A binder to the small ribosomal subunit protein uS15c from Streptophytina faces a mixed surface: helices that display leucines among polar and basic side chains, next to a loop with backbone groups available for hydrogen bonding. The problem is to cover the greasy parts without burying polar groups that have no partner. The binder here is a 122-residue nanobody, numbered sequentially along its chain. All structures are computed rather than measured, so every effect on binding is a prediction.

Target sequence: MNQNLSIRKRNKLKQDSGSPEAQISFLTLRVLQISSHLKMHTKDYSSKRGLRKVLGTRKRLLSYLCREDVSRYNKLLNNLGIRAAKK

Starting nanobody: EVQLLESGGGEVQPGGSLRLSCAASGSRGLSGAFSWYRQAPGKQREWVSTIFRAGTTYYAESVKGRFTISRDNAKNTLYLQMSSLRAEDTAVYYCARVTSLSSIDQPPDYYWGQGTLVTVKP

Modelled complex:
């Protein structure tokens, strides 16, 4: 499966929703949206749970991207203004 | 301490254009990521657009192709160029600075402006 990954990734990157970068960028945007909502609605515990889920999914995708291509990973973090995960 | 002041709102005819400005003051200026939000009467505040550190931009589907977010670091000013305005774009527009996007595991913090009213006359 992964033997042709670069060719398939190129084809999937023409589909905006398929690339790891696009997914992580979208999840980062979701973090922004949910966090701004929670600042106005601090007792919305359903949204707080949703935020934690989005943060977790983004972390897993970032870990995937880091394993696949550290250069793309570092470029994405810098472009979005995200610091690396704490150990 | 960061303060955000929006301006440029007003009345406009359908199909018209406006440019909103958000002046950032304080020691940090335009550092970080910035967003525009809007709130129509009787509705929840909704996200409009975001510009990230390196200049990458995102837009709500409802404004894509009509609105452009930009930043001028020399003037410490964030802009929202709005064109092809419609009645549904009538709202108070807020700029927001986001500082905690610098951490993978932490929710961001927001600093909000006071808002500027945009009215699209029928």
């Amino acid at each position: 499966m992964n033997q042709n990954l670069s060719i398939r990734k190129r084809n999937k990157l023409k589909q905006d929703s398929g690339s790891p970068e696009a997914q992580i960028s979208f999840l980062t945007l979701r973090v922004l949206q949910i966090s701004s909502h929670l600042k106005m609605h601090t007792k919305d515990y359903s949204s707080k749970r949703g935020l934690r889920k989005v943060l977790g999914t983004r972390k897993r995708l970032l870990s995937y991207l880091c394993r696949e291509d550290v250069s793309r990973y570092n470029k994405l973090l810098n472009n979005l203004g995200i610091r690396a995960a704490k150990k | 301490e960061v303060q955000l002041l929006e301006s440029g709102g007003g009345e406009v005819q359908p199909g018209g254009s406006l440019r909103l400005s958000c002046a950032a003051s304080g020691s940090r200026g335009l550092s970080g990521a910035f967003s525009w939000y809007r709130q129509a009467p009787g509705k929840q505040r909704e996200w409009v657009s975001t510009i990230f550190r390196a200049g990458t931009t995102y837009y709500a589907e409802s404004v894509k192709g009509r609105f452009t977010i930009s930043r001028d670091n020399a003037k410490n000013t964030l802009y929202l160029q709005m064109s092809s305005l419609r009645a549904e774009d009538t709202a108070v527009y807020y700029c927001a600075r986001v500082t905690s996007l610098s951490s993978i595991d932490q929710p961001p913090d927001y600093y909000w402006g006071q808002g500027t009213l945009v009215t699209v006359k029928p």

Trial 1 tries F52→I in CDR2, and predicted binding drops. The phenylalanine lies against target T28, L32 and L80, whereas the isoleucine variant cannot be placed reliably. A smaller, branched side chain probably cannot span this patch as the ring does. The starting design remains the running best.

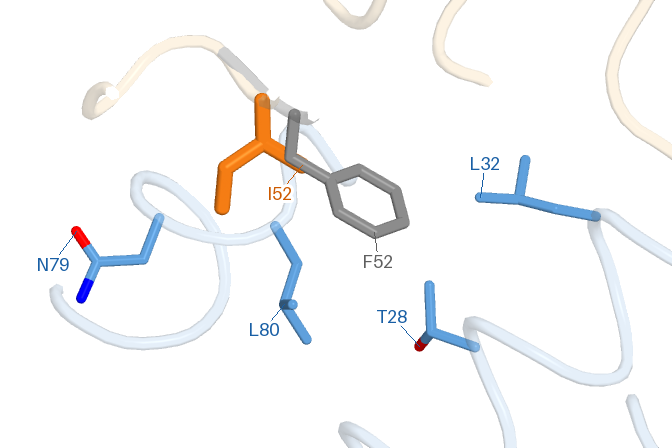
F52→I beside target T28, L32 and L80, with the old side chain gray, the new one orange and target residues blue. Throughout, dashed lines are the polar contacts of just the one model drawn; the discussion ignores those that don't recur across predictions.

In trial 2, P108→V in CDR3 is expected to improve binding. Proline touches target V31, L32 and S35, and valine keeps only S35. The nanobody shifts, bringing its L101 against target I82 but losing hydrogen bonds to target S36, R58 and R83. These contacts do not readily explain the gain, though removing the proline ring may let the loop settle differently. V108 is carried forward.

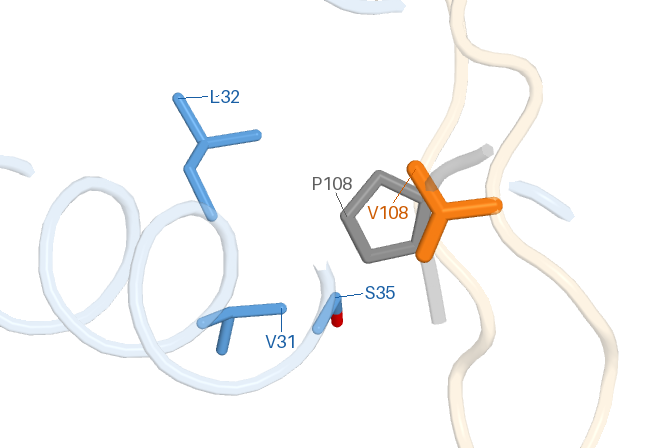
P108→V beside target V31, L32 and S35.

For A33→M in CDR1, trial 3, the computed change in binding is a decrease. Alanine only grazes the target, while methionine rests on target L32 and L80. The pose moves, and despite some new CDR3 contacts, binder F52 leaves target L32 and binder Y58 loses its hydrogen bond to target S25. The longer side chain may compete with F52 for space. It is not kept.

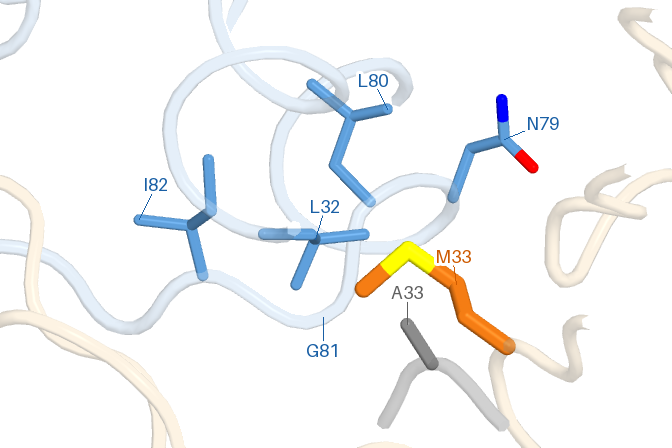
A33→M near target L32, L80, G81 and I82.

The R53→P, Y58→W form of trial 4 is predicted to grip the target less tightly. In CDR2, arginine hydrogen-bonds to target N78 and pairs its backbone with target N79. Proline, which has no backbone NH, merely touches target N79 and L80. Tryptophan retains tyrosine's contact with target F26 and L29 but not its hydrogen bond to S25. The polar losses may outweigh new contacts by binder I104 in the shifted pose, and the pair is dropped.

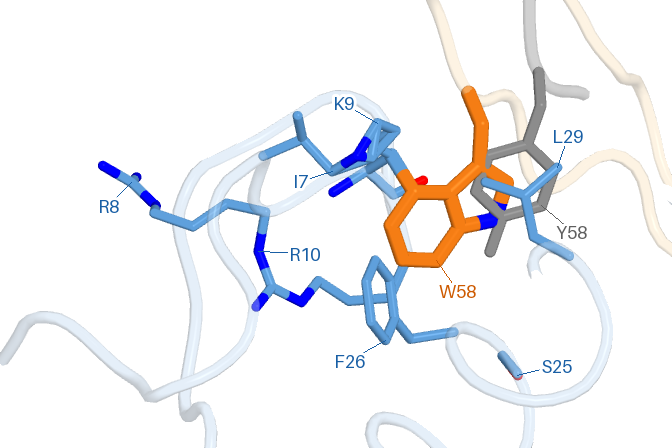
Y58→W beside target S25, F26 and L29.

Trial 5's variant, D105→W with Y110→A in CDR3, is modelled as binding far less tightly than the running best. The aspartate forms a salt bridge with target R52, and the tyrosine touches target S36 and hydrogen-bonds to the backbone of target L32. The variant has no dependable pose, so the lost charge, the lost ring or the added bulk could each be responsible. Neither mutation is kept.

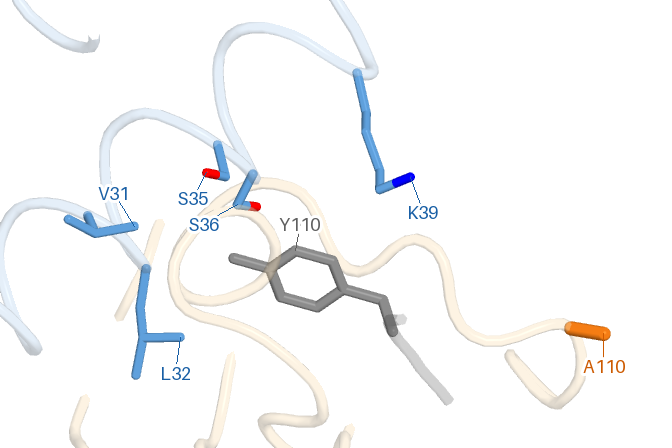
Y110→A, laid onto the earlier design's pose, near target L32, S36 and K39.

Trial 6 tries F52→I again, now alongside V108, and predicted binding falls steeply. In this background the ring reaches target T28, L29, L32, L80 and I82, and isoleucine again gives no trustworthy placement. Hydrophobicity alone seems insufficient here, and F52 stays.

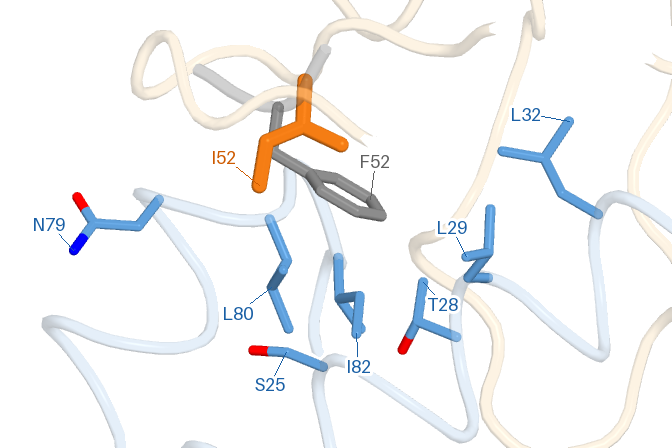
F52→I among target T28, L29, L32, L80 and I82.

Making G32→Y and A33→P in CDR1, trial 7, is expected to leave binding about unchanged. Glycine's backbone hydrogen bond to target G81 disappears, tyrosine finds no lasting partner, and proline, like alanine, only brushes the surface. As the pose shifts, CDR3 gains backbone hydrogen bonds to target R58 and S35, which may offset the losses. The running best stands.

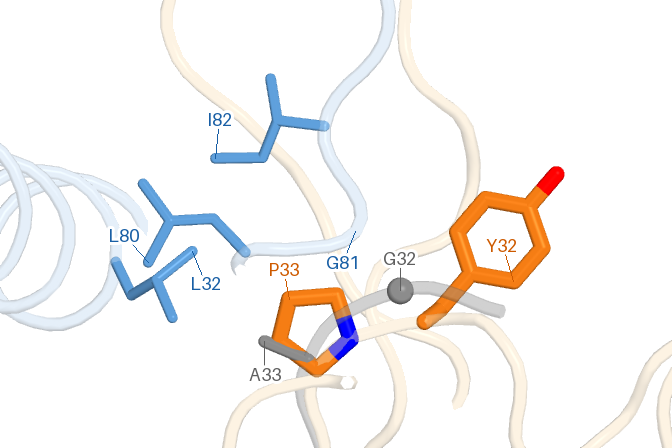
G32→Y and A33→P near target L32, L80, G81 and I82.

For I104→S with Y110→F in CDR3, trial 8, the computed change in binding is essentially none. Position 104 makes only glancing contact before and after. Phenylalanine lacks the hydroxyl and loses the hydrogen bond to target L32, but lies along target L32, S35, S36 and K39. Binder L101 and S103 gain backbone pairing with target R83, while binder Y58 loses its bond to target S25. The exchanges appear to balance, and the pair is not adopted.

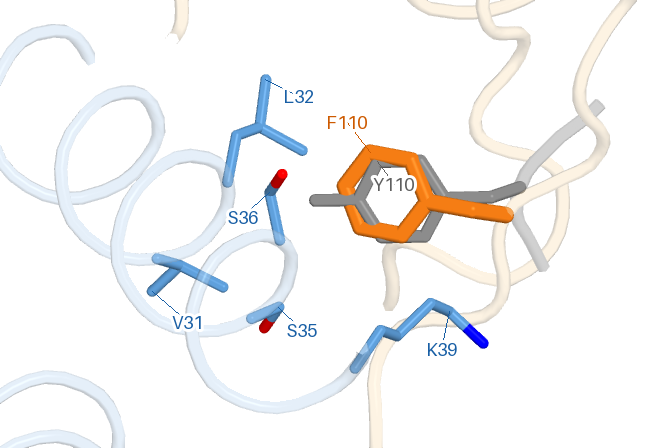
Y110→F beside target L32, S35, S36 and K39.

The T50→F, F52→Q form of trial 9 has a far weaker predicted grip. Threonine sits on target L29, beside the leucine patch that F52 covers, and the variant cannot be positioned with confidence. A polar amide probably suits that patch poorly, and a ring at 50 may crowd it, but the two effects are not separated. Both mutations are discarded.

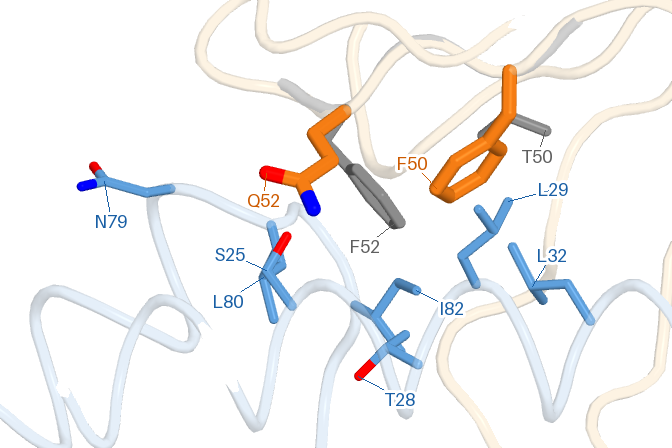
T50→F and F52→Q, laid onto the earlier design's pose, near target L29, L32 and L80.

Trial 10's variant, S102→T with I104→S, is predicted to bind more tightly than the running best. In CDR3, S102 only skims target A85, whereas T102 makes a backbone hydrogen bond to target R58. Position 104 remains peripheral. Binder L101 and S103 pair with the backbone of target R83, and S103 also bonds to that of target A85. The gain plausibly comes from better alignment of the two loops, and both mutations are carried forward.

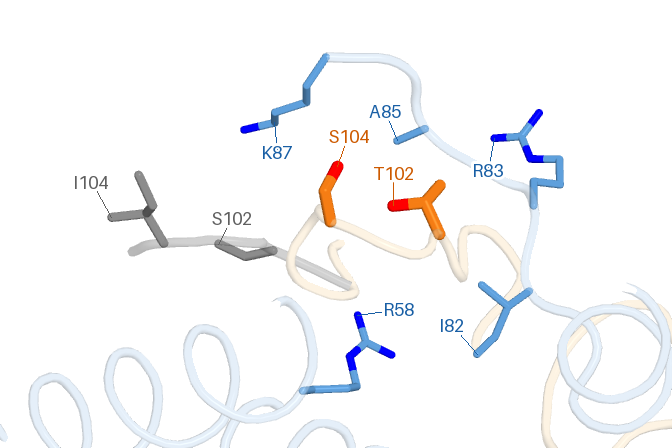
S102→T and I104→S near target R58, R83 and A85, with the old binder laid onto the new pose.

Trial 11 tries F52→V, and modelled binding drops sharply. The ring covers target T28, L29, L32 and L80, while the valine variant has no reliable pose. Shorter even than isoleucine, valine presumably leaves much of that patch bare. The running best is unchanged.

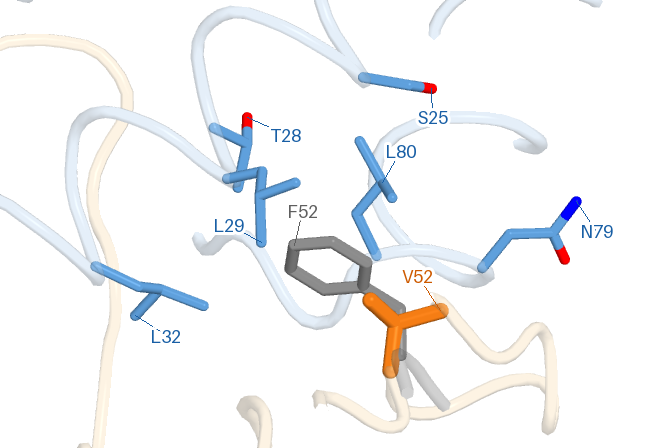
F52→V among target T28, L29, L32 and L80.

With R53→S and Y58→D, trial 12, binding is expected to be severely compromised. The arginine engages target N78, N79 and G81, and the tyrosine both covers target S25, F26 and L29 and hydrogen-bonds to the first two. No convincing pose remains. A carboxylate beside greasy residues is a plausible cost, although the loss of arginine may also matter. Neither is kept.

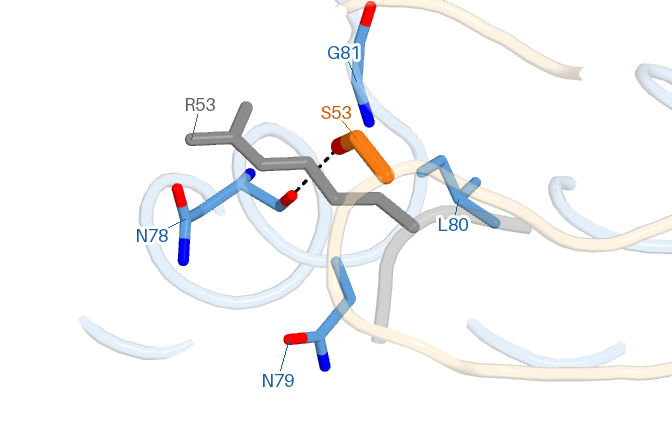
R53→S beside target N78, N79, L80 and G81.

For F52→G with T102→N, trial 13, the computed change in binding is a large decrease. Glycine strips away the side chain that covers the target's leucines, and without a credible pose the fate of position 102's hydrogen bond to target R58 is unknown. The single mutations at 52 suggest that losing the ring is enough to explain this. The pair is dropped.

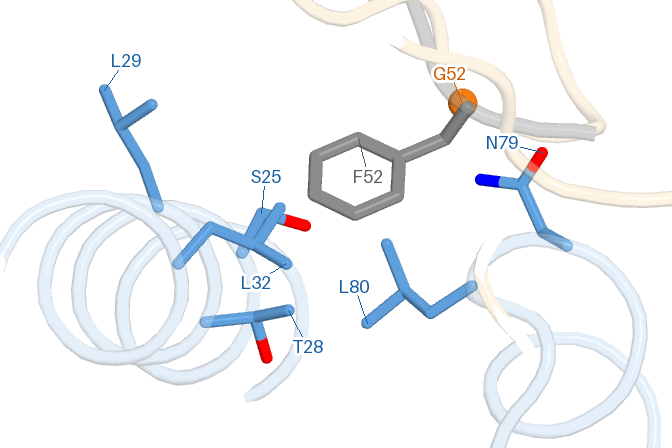
F52→G among target T28, L29, L32 and L80.

The T102→Y form of trial 14 is predicted to grip about as tightly as the running best. The backbone hydrogen bond to target R58 survives, and the ring adds contact with target R83 and K86. Leaning on such flexible, charged residues may be worth little. T102 stays.

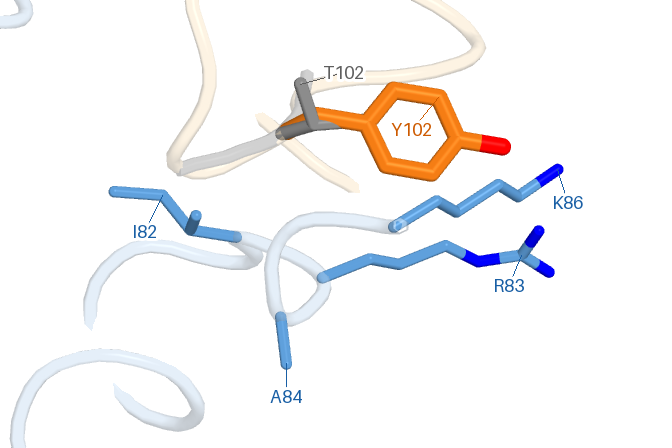
T102→Y near target I82, R83, A84 and K86.

Trial 15's variant, T50→F with Y58→D, is modelled as binding far less tightly. Both original CDR2 residues touch target L29, and the tyrosine also hydrogen-bonds to target S25 and F26. The variant's placement is uncertain. Crowding and an ill-placed charge are both possible causes, since neither mutation is tested alone, and both are set aside.

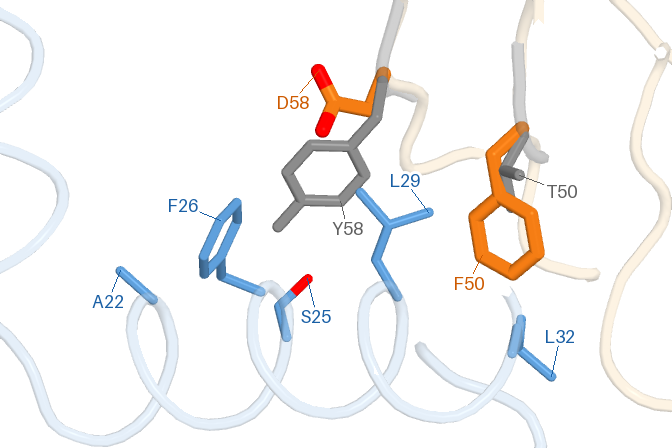
T50→F and Y58→D, laid onto the earlier design's pose, near target S25, F26 and L29.

Trial 16 tries S103→T with Y110→H in CDR3, and predicted binding rises greatly. Threonine keeps serine's hydrogen bonds to the backbone of target R83 and A85 and, with its extra methyl group, also nestles against target L62, L77 and A84. Histidine preserves the hydrogen bond to the backbone of target L32 and contact with L32 and S36, giving up target S35 and K39. Binder V108 now meets target V31 and L32 and forms a backbone hydrogen bond to target S35. Added packing with hydrogen bonds intact is a likely explanation, though neither mutation can be credited alone. Both are kept.

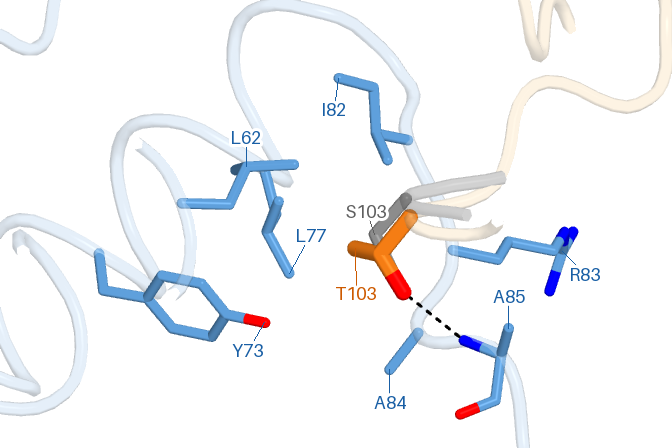
S103→T among target L62, L77, R83, A84 and A85.

The best design overall carries S102→T, S103→T, I104→S, P108→V and Y110→H, all in CDR3. It is predicted to bind far better than the starting nanobody, and its interface is modelled with confidence.

Final nanobody: EVQLLESGGGEVQPGGSLRLSCAASGSRGLSGAFSWYRQAPGKQREWVSTIFRAGTTYYAESVKGRFTISRDNAKNTLYLQMSSLRAEDTAVYYCARVTSLTTSDQPVDHYWGQGTLVTVKP

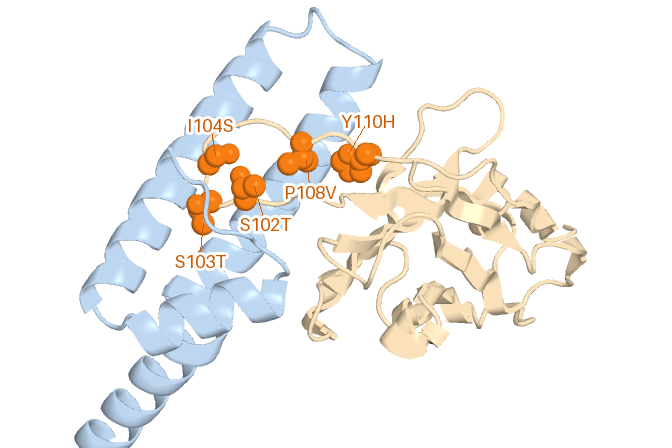
The whole final complex, with the target pale blue, the binder pale orange and side chains that differ from the start as orange spheres.

The predictions favor a binder that covers target L29, L32 and L80 with an aromatic core. Binder F52 has the clearest support, since isoleucine and valine each weaken predicted binding on their own. Around it, framework W47, a small T50 and a hydrogen-bonding Y58 meet target L29, while the backbone of binder R53 and A54 pairs with target N79. The evidence for keeping positions 50, 53 and 58 comes only from paired mutations.

In CDR3, the predictions favor backbone pairing with target R83 through binder L101 and T103, small hydroxyl-bearing residues at 102 to 104, valine at 108 and a ring at 110, with histidine in the best combination. Extra aromatic bulk at binder 32 or 102 brings no evident benefit. The changes to avoid are shrinking F52, putting methionine at 33, and the paired mutations that remove Y58 or replace D105 and Y110 with tryptophan and alanine.